Editing an antibody Fv against a bacterial TonB C-terminal domain-containing protein

The target is a bacterial TonB C-terminal domain-containing protein, possibly just one domain of it. The site is mostly a face of beta strands, with contributions from loops and a helix.

Target sequence: MTNLALLPMPVPSKVRPYTLVAVFEVDEQGHAKLLHFNESKDASYNKKIRAMLAEIRFRPATKPDGTPVRDTTSIVAEARL

Starting Fv: VH: EVQLVESGGGLVKPGGSLRLSCAASGYTFRTEIMHWVRQAPGKGLEWIGYIFDKYKLKHYNEKFKTRFTISVDKAKNSAYLQMNSLRAEDTAVYYCTRLYTRFSGNSYWGQGTLVTVSS VL: DIQMTQSPSSLSASVGDRVTITCRASEDIDNDLAWYQQKPGKVPKLLIYDASKLQTGVPSRFSGTGSGTDYTLTISSLQPEDVATYFCQQNFYNDHTFGQGTKLEIK

Computed backbone of the complex, before any changes:
């Protein structure tokens, strides 16, 4: 499952261009844990990214019969020049 | 059961190149993050880089960024470490590994392959 | 770059002793820290993950504590088979940095 998100604003000029790809594991209850994201060049901005990622809500993946399952998903967000 | 098997190590002269391979069973490199780690004889562990092929993510320790390249062949379920411009200080056992995640203590290591860089 | 500093670099202790090894991160790593054991001639083995969670199959004499920048691995009663080098490793930042290692020997 892939979710779209907006980057924390303002995005520092030294970070641009930047495409955030963050990968989560989502449990059967919809609780999400961040597995990984491609850090930007700016350490302070990365802290803002982590704070935003902590707020994202997910619905769990399901089998065809509707049973929730643990699965991975990603979000993608872009800051162009 | 997860098994990771490194191969391709050996003796190489300074300035040479070598490609290490890591074959996996019970583990899928395309959909799982994988790391290369090395250990010089009698020394500590040194992280080289990772690849998360599904998401086209790679990241390298700055020390290796210009000389080493990590890739995945999804058809063969294999990962590679291409090493160029080798130096004596690159002599080490090289591991392909999945480091721990916050969800579980599952960590998988191969047995390592020895690279010796010497005249 | 995040630095992981282990202390001590080496340690000699007697069977039955309580052993403490510390690891300090240069920045807060939010408990995203692992401890590995590497016995002579073997590959590293995960002991502790997420700072304090014991990996399956690891004896209960091993424990991990800490938060923020300071973390501790404790062996409550040292056994002969615990002779190894111990490494901490952070997984919070993309540069998955290891500590330099602590060599543990029996007196």
């Amino acid at each position: 499952m892939t979710n779209l998100a907006l980057l924390p604003m303002p995005v520092p000029s030294k970070v641009r261009p930047y495409t955030l790809v963050a990968v989560f594991e989502v449990d059967e209850q919809g609780h999400a844990k961040l597995l990984h994201f491609n850090e930007s060049k700016d350490a302070s901005y990365n802290k803002k990214i982590r704070a935003m990622l902590a707020e994202i809500r997910f619905r769990p993946a399901t089998k065809p019969d509707g049973t929730p399952v643990r699965d991975t998903t990603s979000i993608v967000a872009e800051a162009r020049l | 059961e997860v098994q990771l098997v490194e191969s391709g190590g050996g003796l190489v002269k300074p300035g040479g190149s070598l490609r290490l391979s890591c074959a996996a069973s019970g583990y899928t490199f395309r959909t799982e993050i994988m790391h290369w780690v090395r250990q010089a004889p009698g020394k500590g562990l040194e992280w080289i880089g990772y690849i998360f092929d599904k998401y086209k993510l790679k990241h390298y320790n700055e020390k290796f960024k210009t000389r080493f390249t990590i890739s995945v062949d999804k058809a063969k379920n294999s990962a590679y470490l291409q090493m160029n411009s080798l130096r004596a200080e690159d002599t080490a056992v090289y591991y392909c590994t999945r480091l721990y995640t916050r969800f579980s203590g599952n960590s998988y290591w191969g047995q390592g392959t020895l690279v010796t860089v010497s005249s | 770059d995040i630095q992981m500093t282990q202390s001590p670099s080496s340690l000699s202790a007697s069977v039955g002793d309580r052993v403490t090894i510390t690891c300090r991160a240069s920045e807060d790593i939010d408990n995203d820290l692992a401890w590995y054991q590497q016995k002579p001639g073997k590959v590293p083995k995960l002991l502790i993950y997420d700072a304090s969670k014991l990996q399956t199959g690891v004896p209960s004499r091993f424990s991990g504590t800490g938060s923020g920048t300071d973390y501790t691995l404790t062996i409550s009663s040292l056994q002969p088979e615990d002779v190894a080098t111990y490494f901490c490793q952070q997984n919070f930042y993309n540069d998955h940095t290891f500590g330099q290692g602590t060599k543990l020997e029996i007196k």

All structures and binding effects here come from computation, and none from measurement. Binder residues carry HC or LC for the heavy or light chain, and unprefixed residues belong to the target. Numbering runs sequentially along each chain, not by an antibody scheme.

At the start, HC I33 and HC Y50 meet H36, while HC F52, HC Y55 and HC L57 cover the hydrophobic pair V21 and V23. HC F103 rests on L35, and the third light-chain loop reaches F37, E39 and R50. Each candidate is built on and compared with the incumbent, the best design so far.

The first candidate is HC Y50F/LC N94L. HC Y50 packs against H36 and hydrogen-bonds to it, while LC N94 bonds to the F37 backbone and touches E39. The pair is a large predicted loss for binding. No reliable pose emerges. Both edits remove a hydrogen-bonding group, which is a plausible cause, but their effects cannot be separated.

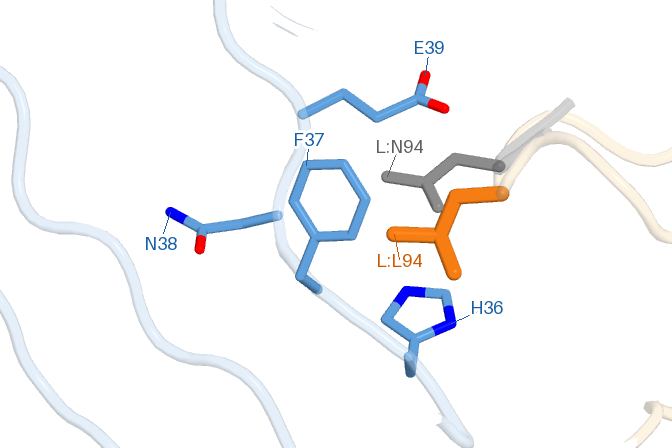
LC N94L is laid onto the earlier pose near H36, F37, N38 and E39, with the old side chain gray, the new one orange and target residues blue. Dashes in these pictures mark polar contacts in a single prediction; a bond that most other predictions lack is treated as absent in the text.

HC Y50E/HC Y55W/HC F103W changes the partner of H36, the tyrosine lying over V21, V23 and S74, and the ring on L35. The predicted outcome is a loss of affinity. The binder's placement is uncertain, so new contacts cannot be read. Glutamate may be a poor substitute for a ring against H36, or the tryptophans may be too bulky.

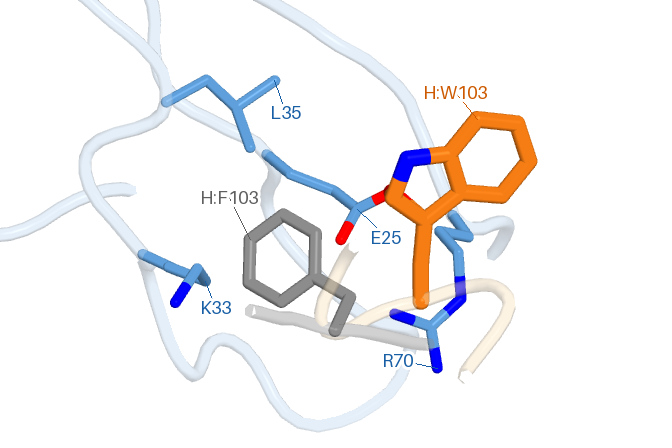
HC F103W is shown with E25, K33, L35 and R70.

In HC Y50M/HC T101H/HC F103W, the residues on H36 and L35 change along with a threonine that only grazes L35. Modelled binding worsens, again without a dependable pose. Methionine cannot reproduce the tyrosine hydroxyl's bond to H36. Every candidate so far removes that hydroxyl, which suggests it matters, though none removes it alone.

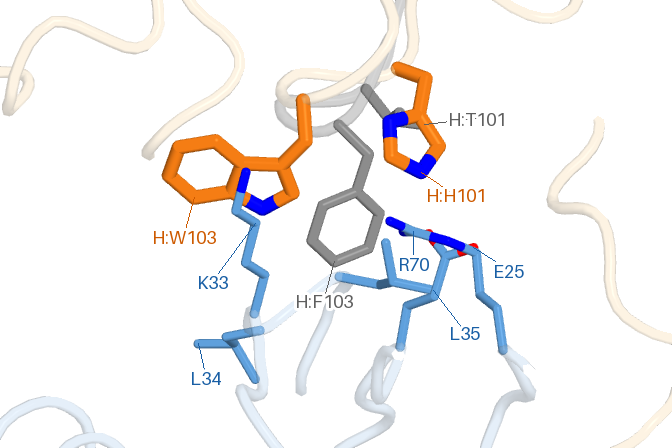
HC F103W and HC T101H are laid onto the earlier pose beside E25, K33, L34, L35 and R70.

HC Y50H/HC Y55P/LC F92L replaces the rings on H36 and the valine patch, plus a phenylalanine that lies against R50 and bonds to it through its own backbone. The computed binding call is a loss. The geometry is unresolved, but the edits give up aromatic surface, and proline may also distort the second heavy-chain loop.

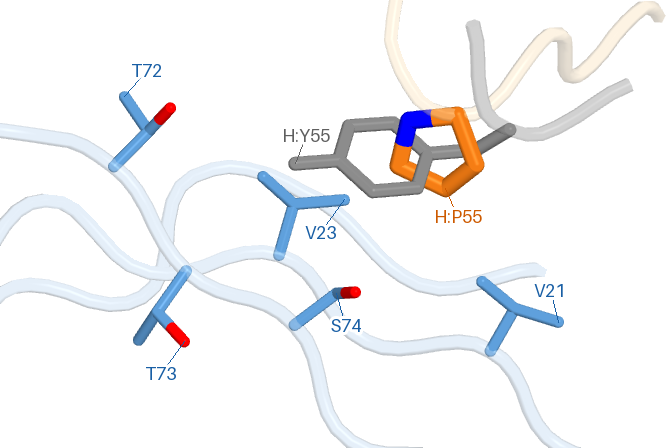
HC Y55P is shown with V21, V23, T72, T73 and S74.

HC L57Q changes a leucine that touches V21 and N38. Once it is introduced, the predicted interaction strengthens greatly. Glutamine keeps the V21 contact and both packs against H36 and hydrogen-bonds to it. The pose shifts: HC F52 reaches L35, HC Y55 reaches T72 and HC T101 bonds to E25, while HC I33 leaves H36, HC F103 leaves L35 and LC N94 leaves E39. A side chain with a nonpolar stem and a polar tip seems to suit this border between valine and histidine, although the repositioning may matter as much. This candidate becomes the incumbent.

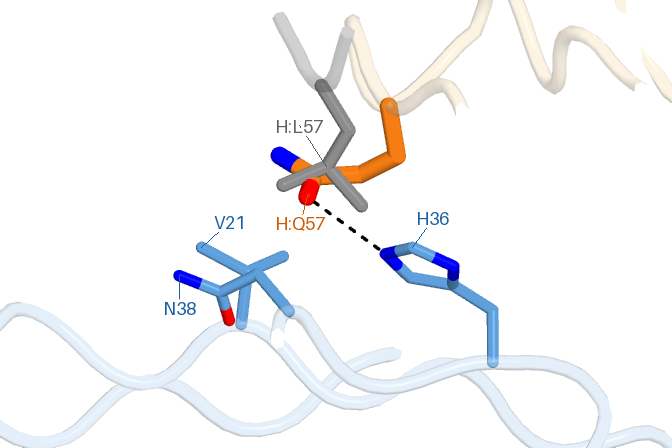
HC L57Q is shown with V21, H36 and N38.

HC T101N/HC F103Y alters the third heavy-chain loop, where the threonine bonds to E25 and the phenylalanine now lies among E25, D27, H31, A32, K33 and R70. The pair is a large loss for predicted binding. With no trustworthy pose, the cause stays open: asparagine may miss the E25 bond, or the added hydroxyl may not fit.

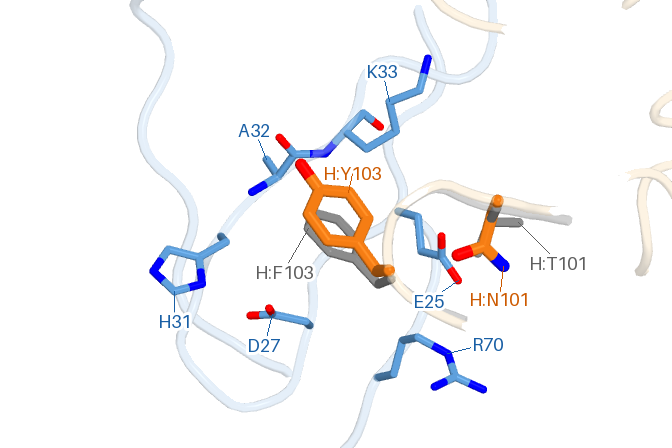
HC F103Y and HC T101N are laid onto the earlier pose among E25, D27, H31, A32, K33 and R70.

Next is HC I33W/HC F52Y/HC Q57V. HC I33 has no stable contact, HC F52 touches V23, L35 and T72, and HC Q57 sits on V21 and bonds to H36. The prediction is a gain of affinity. Tryptophan reaches V23 and L35, tyrosine keeps V23 and T72 while adding a hydrogen bond to T72, and valine packs against V23 and H36. HC K54 gains a salt bridge with D71 and a bond to T72, and HC Y55 bonds to the M1 backbone, though HC T101 lets go of E25. Fuller hydrophobic cover and new polar links probably outweigh the lost bonds. All three edits are carried forward, with no way to credit just one.

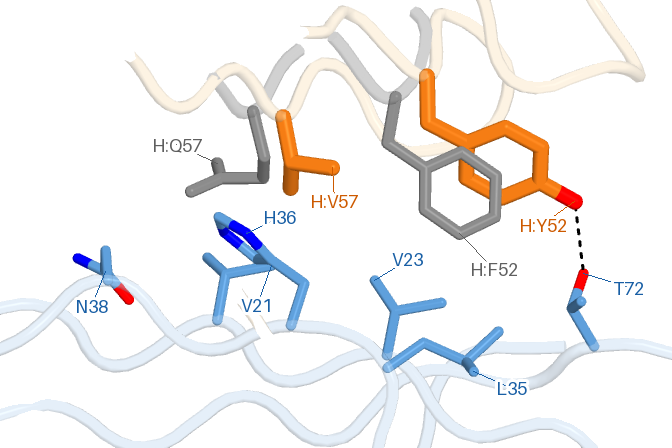
HC Q57V and HC F52Y are shown with V21, V23, L35, H36, N38 and T72.

HC Y55S/LC Y93Q/LC N94M involves both chains. HC Y55 covers V23 and T72 through S74, LC Y93 lies against L34, L35, F37 and R50, and LC N94 bonds to the backbones of L35 and F37. In the model, binding worsens sharply, and the complex has no reliable arrangement. Removing two broadly packed rings and a hydrogen-bonding amide likely weakens both chains' hold at once.

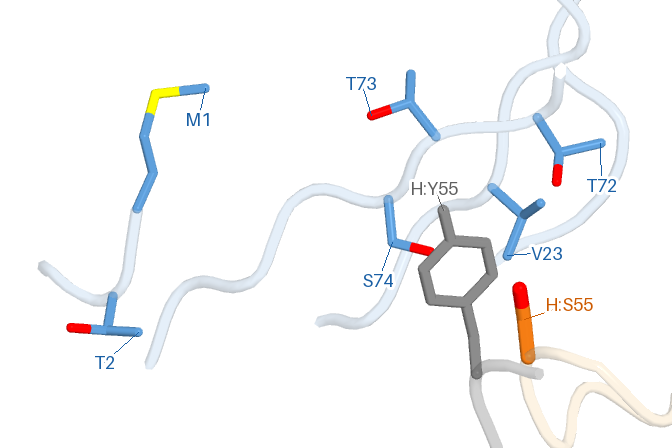
HC Y55S is shown with M1, T2, V23, T72, T73 and S74.

HC Y52N replaces the tyrosine that rests on V23 and T72 and bonds to the latter. The computed call is a large loss. Asparagine makes no lasting contact, HC K54 loses D71 and T72, and HC Y55 loses M1 while gaining a bond to T72. This single edit suggests that polarity is not enough here: the ring provides reach and may steady its neighbours.

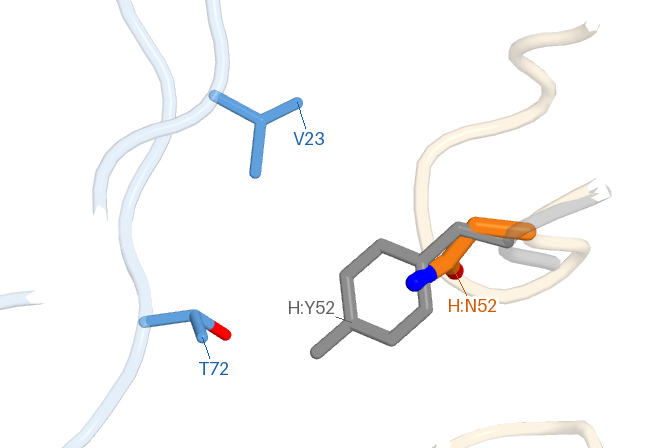
HC Y52N is shown with V23 and T72.

HC F103H/LC F92N exchanges two phenylalanines, the first against E25 and R70, the second just brushing K33 and R50. With these edits in place, the modelled interaction strengthens. HC H103 makes a backbone hydrogen bond to E25, and LC N92 only skims K33. Smaller, polar residues may suit this charged surface better, but the contacts explain little and neither edit is isolated. Both join the incumbent.

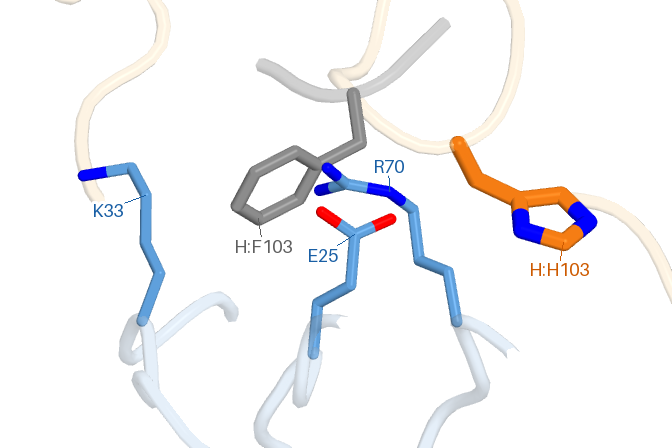
HC F103H is shown with E25, K33 and R70.

HC V57I/HC H103F enlarges the valine on V21, V23 and H36 and reverts the histidine bonded to E25. This is a predicted loss for binding. Isoleucine keeps V23 and H36 but not V21. Phenylalanine spreads over E25, D27, K33 and R70, LC E27 forms a salt bridge with R50, and HC R102 is no longer close to the like-charged K33. Much of that looks favorable, so the contacts do not readily account for the result.

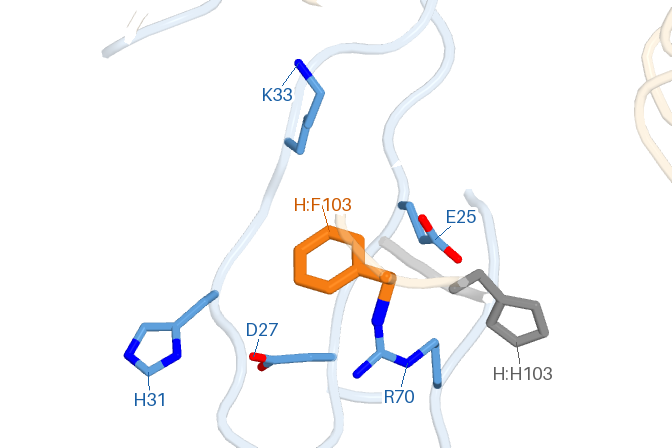
HC H103F is shown with E25, D27, H31, K33 and R70, with the old binder laid onto the new pose.

HC V57S/LC N92S puts serine in place of that same valine and of the asparagine skimming K33. The expected outcome is a large loss of affinity. HC S57 bonds to H36 but leaves both target valines, and LC S92 stays marginal. HC W33 also loses V23, and the HC K54 salt bridge breaks. A bond to H36 apparently cannot replace the nonpolar contact that both glutamine and valine supply.

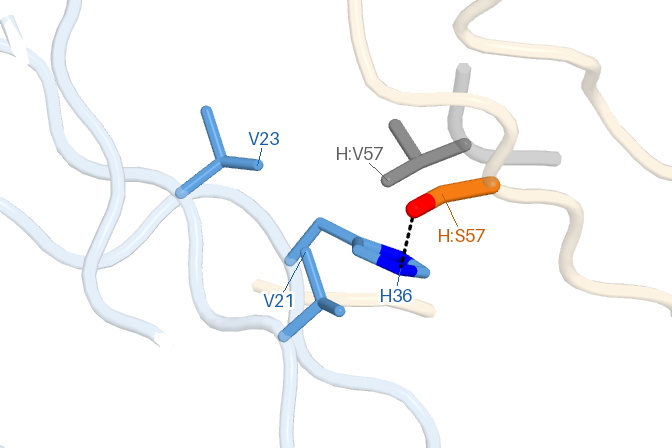
HC V57S is shown with V21, V23 and H36.

HC Y55F removes the hydroxyl from a residue that bonds to the M1 and T72 backbones and covers V23, T72, T73 and S74. Predicted binding holds about level. Phenylalanine keeps the packing without those bonds, and HC K54 picks up a bond to the T72 backbone. The ring therefore seems to matter more than its hydroxyl. The incumbent stays, with tyrosine.

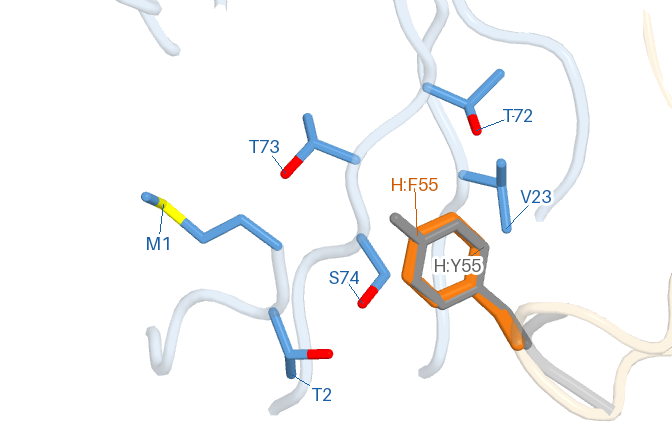
HC Y55F is shown with M1, T2, V23, T72, T73 and S74.

HC Y52F/HC H103L/LC N92F places nonpolar side chains where the old residues bond to T72, bond to E25 and graze K33, respectively. The modelled binding call is a loss. HC F52 retains only V23, and HC K54 loses its D71 salt bridge and T72 bond. HC L103 keeps the backbone bond to E25 and adds packing, while LC F92 makes a backbone bond to K33. HC K54 loses the same links with HC Y52N, hinting that the tyrosine hydroxyl supports them, though the other edits may contribute.

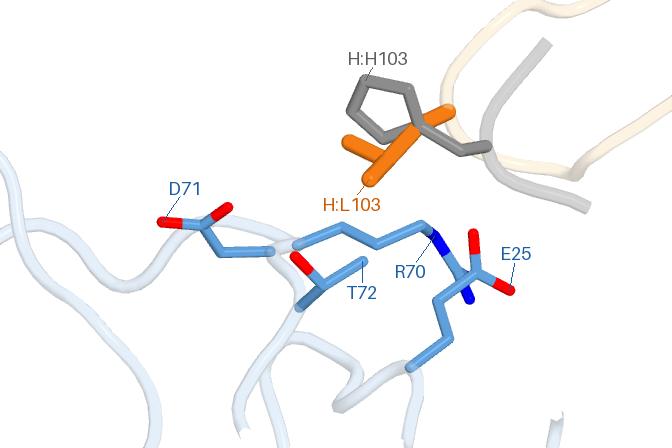
HC H103L is shown with E25, R70, D71 and T72.

HC W33L/LC N92I changes the tryptophan spanning V23 and L35 and the asparagine at the edge of K33. Once both are introduced, the predicted interaction weakens greatly. Leucine reaches only L35, and isoleucine makes glancing contacts with K33, L34 and R50. The pose shifts, parting HC K54 from D71 and T72 and costing HC Y55 its M1 bond. Leucine may be too small to bridge the patch as tryptophan does.

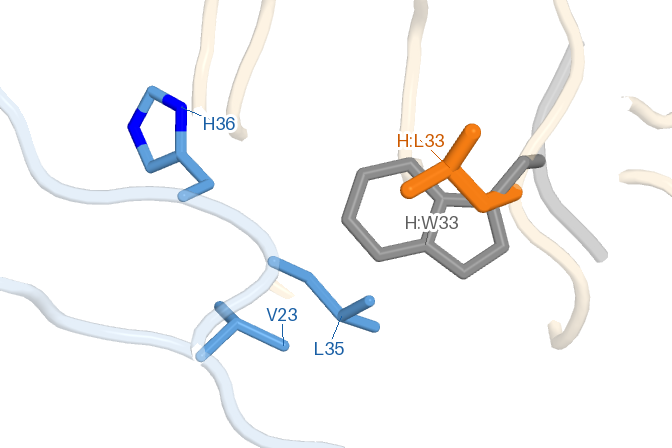
HC W33L is shown with V23, L35 and H36.

HC V57F substitutes a ring for the valine on V21, V23 and H36. The edit is a large computed loss for binding. Phenylalanine keeps those partners and adds N38, but HC W33 comes off V23 and HC Y52 loses both its packing and its bond at T72. New contacts elsewhere, including HC Y55 with V21 and S74, do not compensate. The extra bulk probably displaces well-placed neighbours.

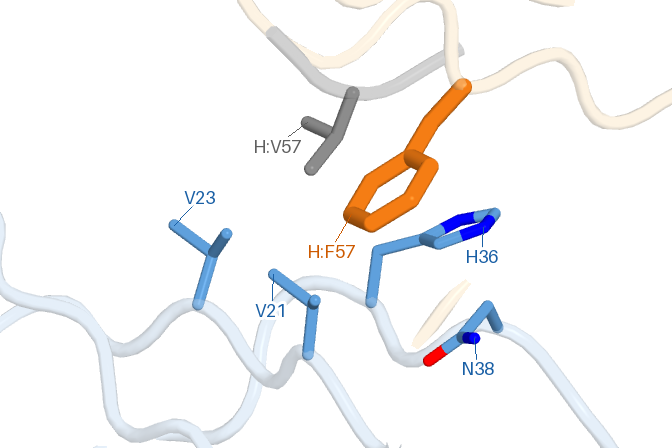
HC V57F is shown with V21, V23, H36 and N38.

The best design overall carries HC I33W/HC F52Y/HC L57V/HC F103H/LC F92N relative to the start. It is predicted to bind far better than the starting Fv, and its interface is modelled with confidence.

Final Fv: VH: EVQLVESGGGLVKPGGSLRLSCAASGYTFRTEWMHWVRQAPGKGLEWIGYIYDKYKVKHYNEKFKTRFTISVDKAKNSAYLQMNSLRAEDTAVYYCTRLYTRHSGNSYWGQGTLVTVSS VL: DIQMTQSPSSLSASVGDRVTITCRASEDIDNDLAWYQQKPGKVPKLLIYDASKLQTGVPSRFSGTGSGTDYTLTISSLQPEDVATYFCQQNNYNDHTFGQGTKLEIK

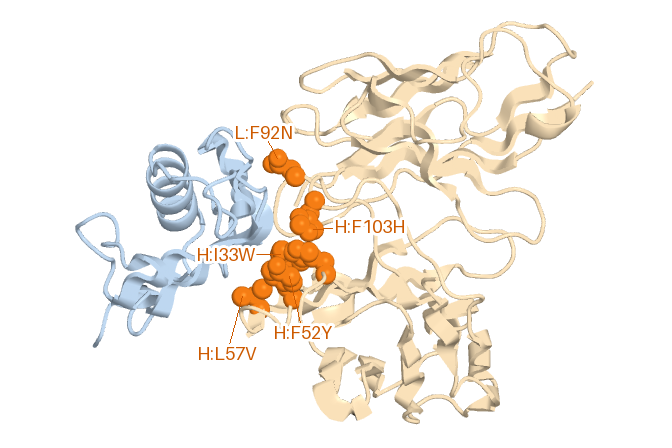
The whole final complex shows the target in pale blue and the binder in pale orange, with side chains that differ from the start as orange spheres.

The predictions favor aromatic cover of the strand face around V23, edged by polar links. That means tryptophan at HC 33 spanning V23 and L35, tyrosine at HC 52 bonding to T72, and a ring at HC 55, either tyrosine or phenylalanine, lying along T72 through S74. Beside them, HC K54 pairs with D71. At HC 57 they favor moderate size with nonpolar contact: glutamine improves greatly on leucine, and valine serves alongside HC W33 and HC Y52.

On evidence from combined edits only, they also favor keeping HC Y50 on H36, LC Y93 against L34, L35, F37 and R50, and LC N94 bonded to the target backbone, with polar residues at HC 103 and LC 92 near E25 and K33. LC D32, which is never edited, supplies a salt bridge to K33. The changes to avoid are shrinking HC 52 and putting a bulky ring at HC 57, and probably also serine at HC 57 or stripping the rings from HC 33, HC 50 and HC 55. Added contacts do not improve predicted binding when they come at the expense of the packing on V23 and the links to D71 and T72.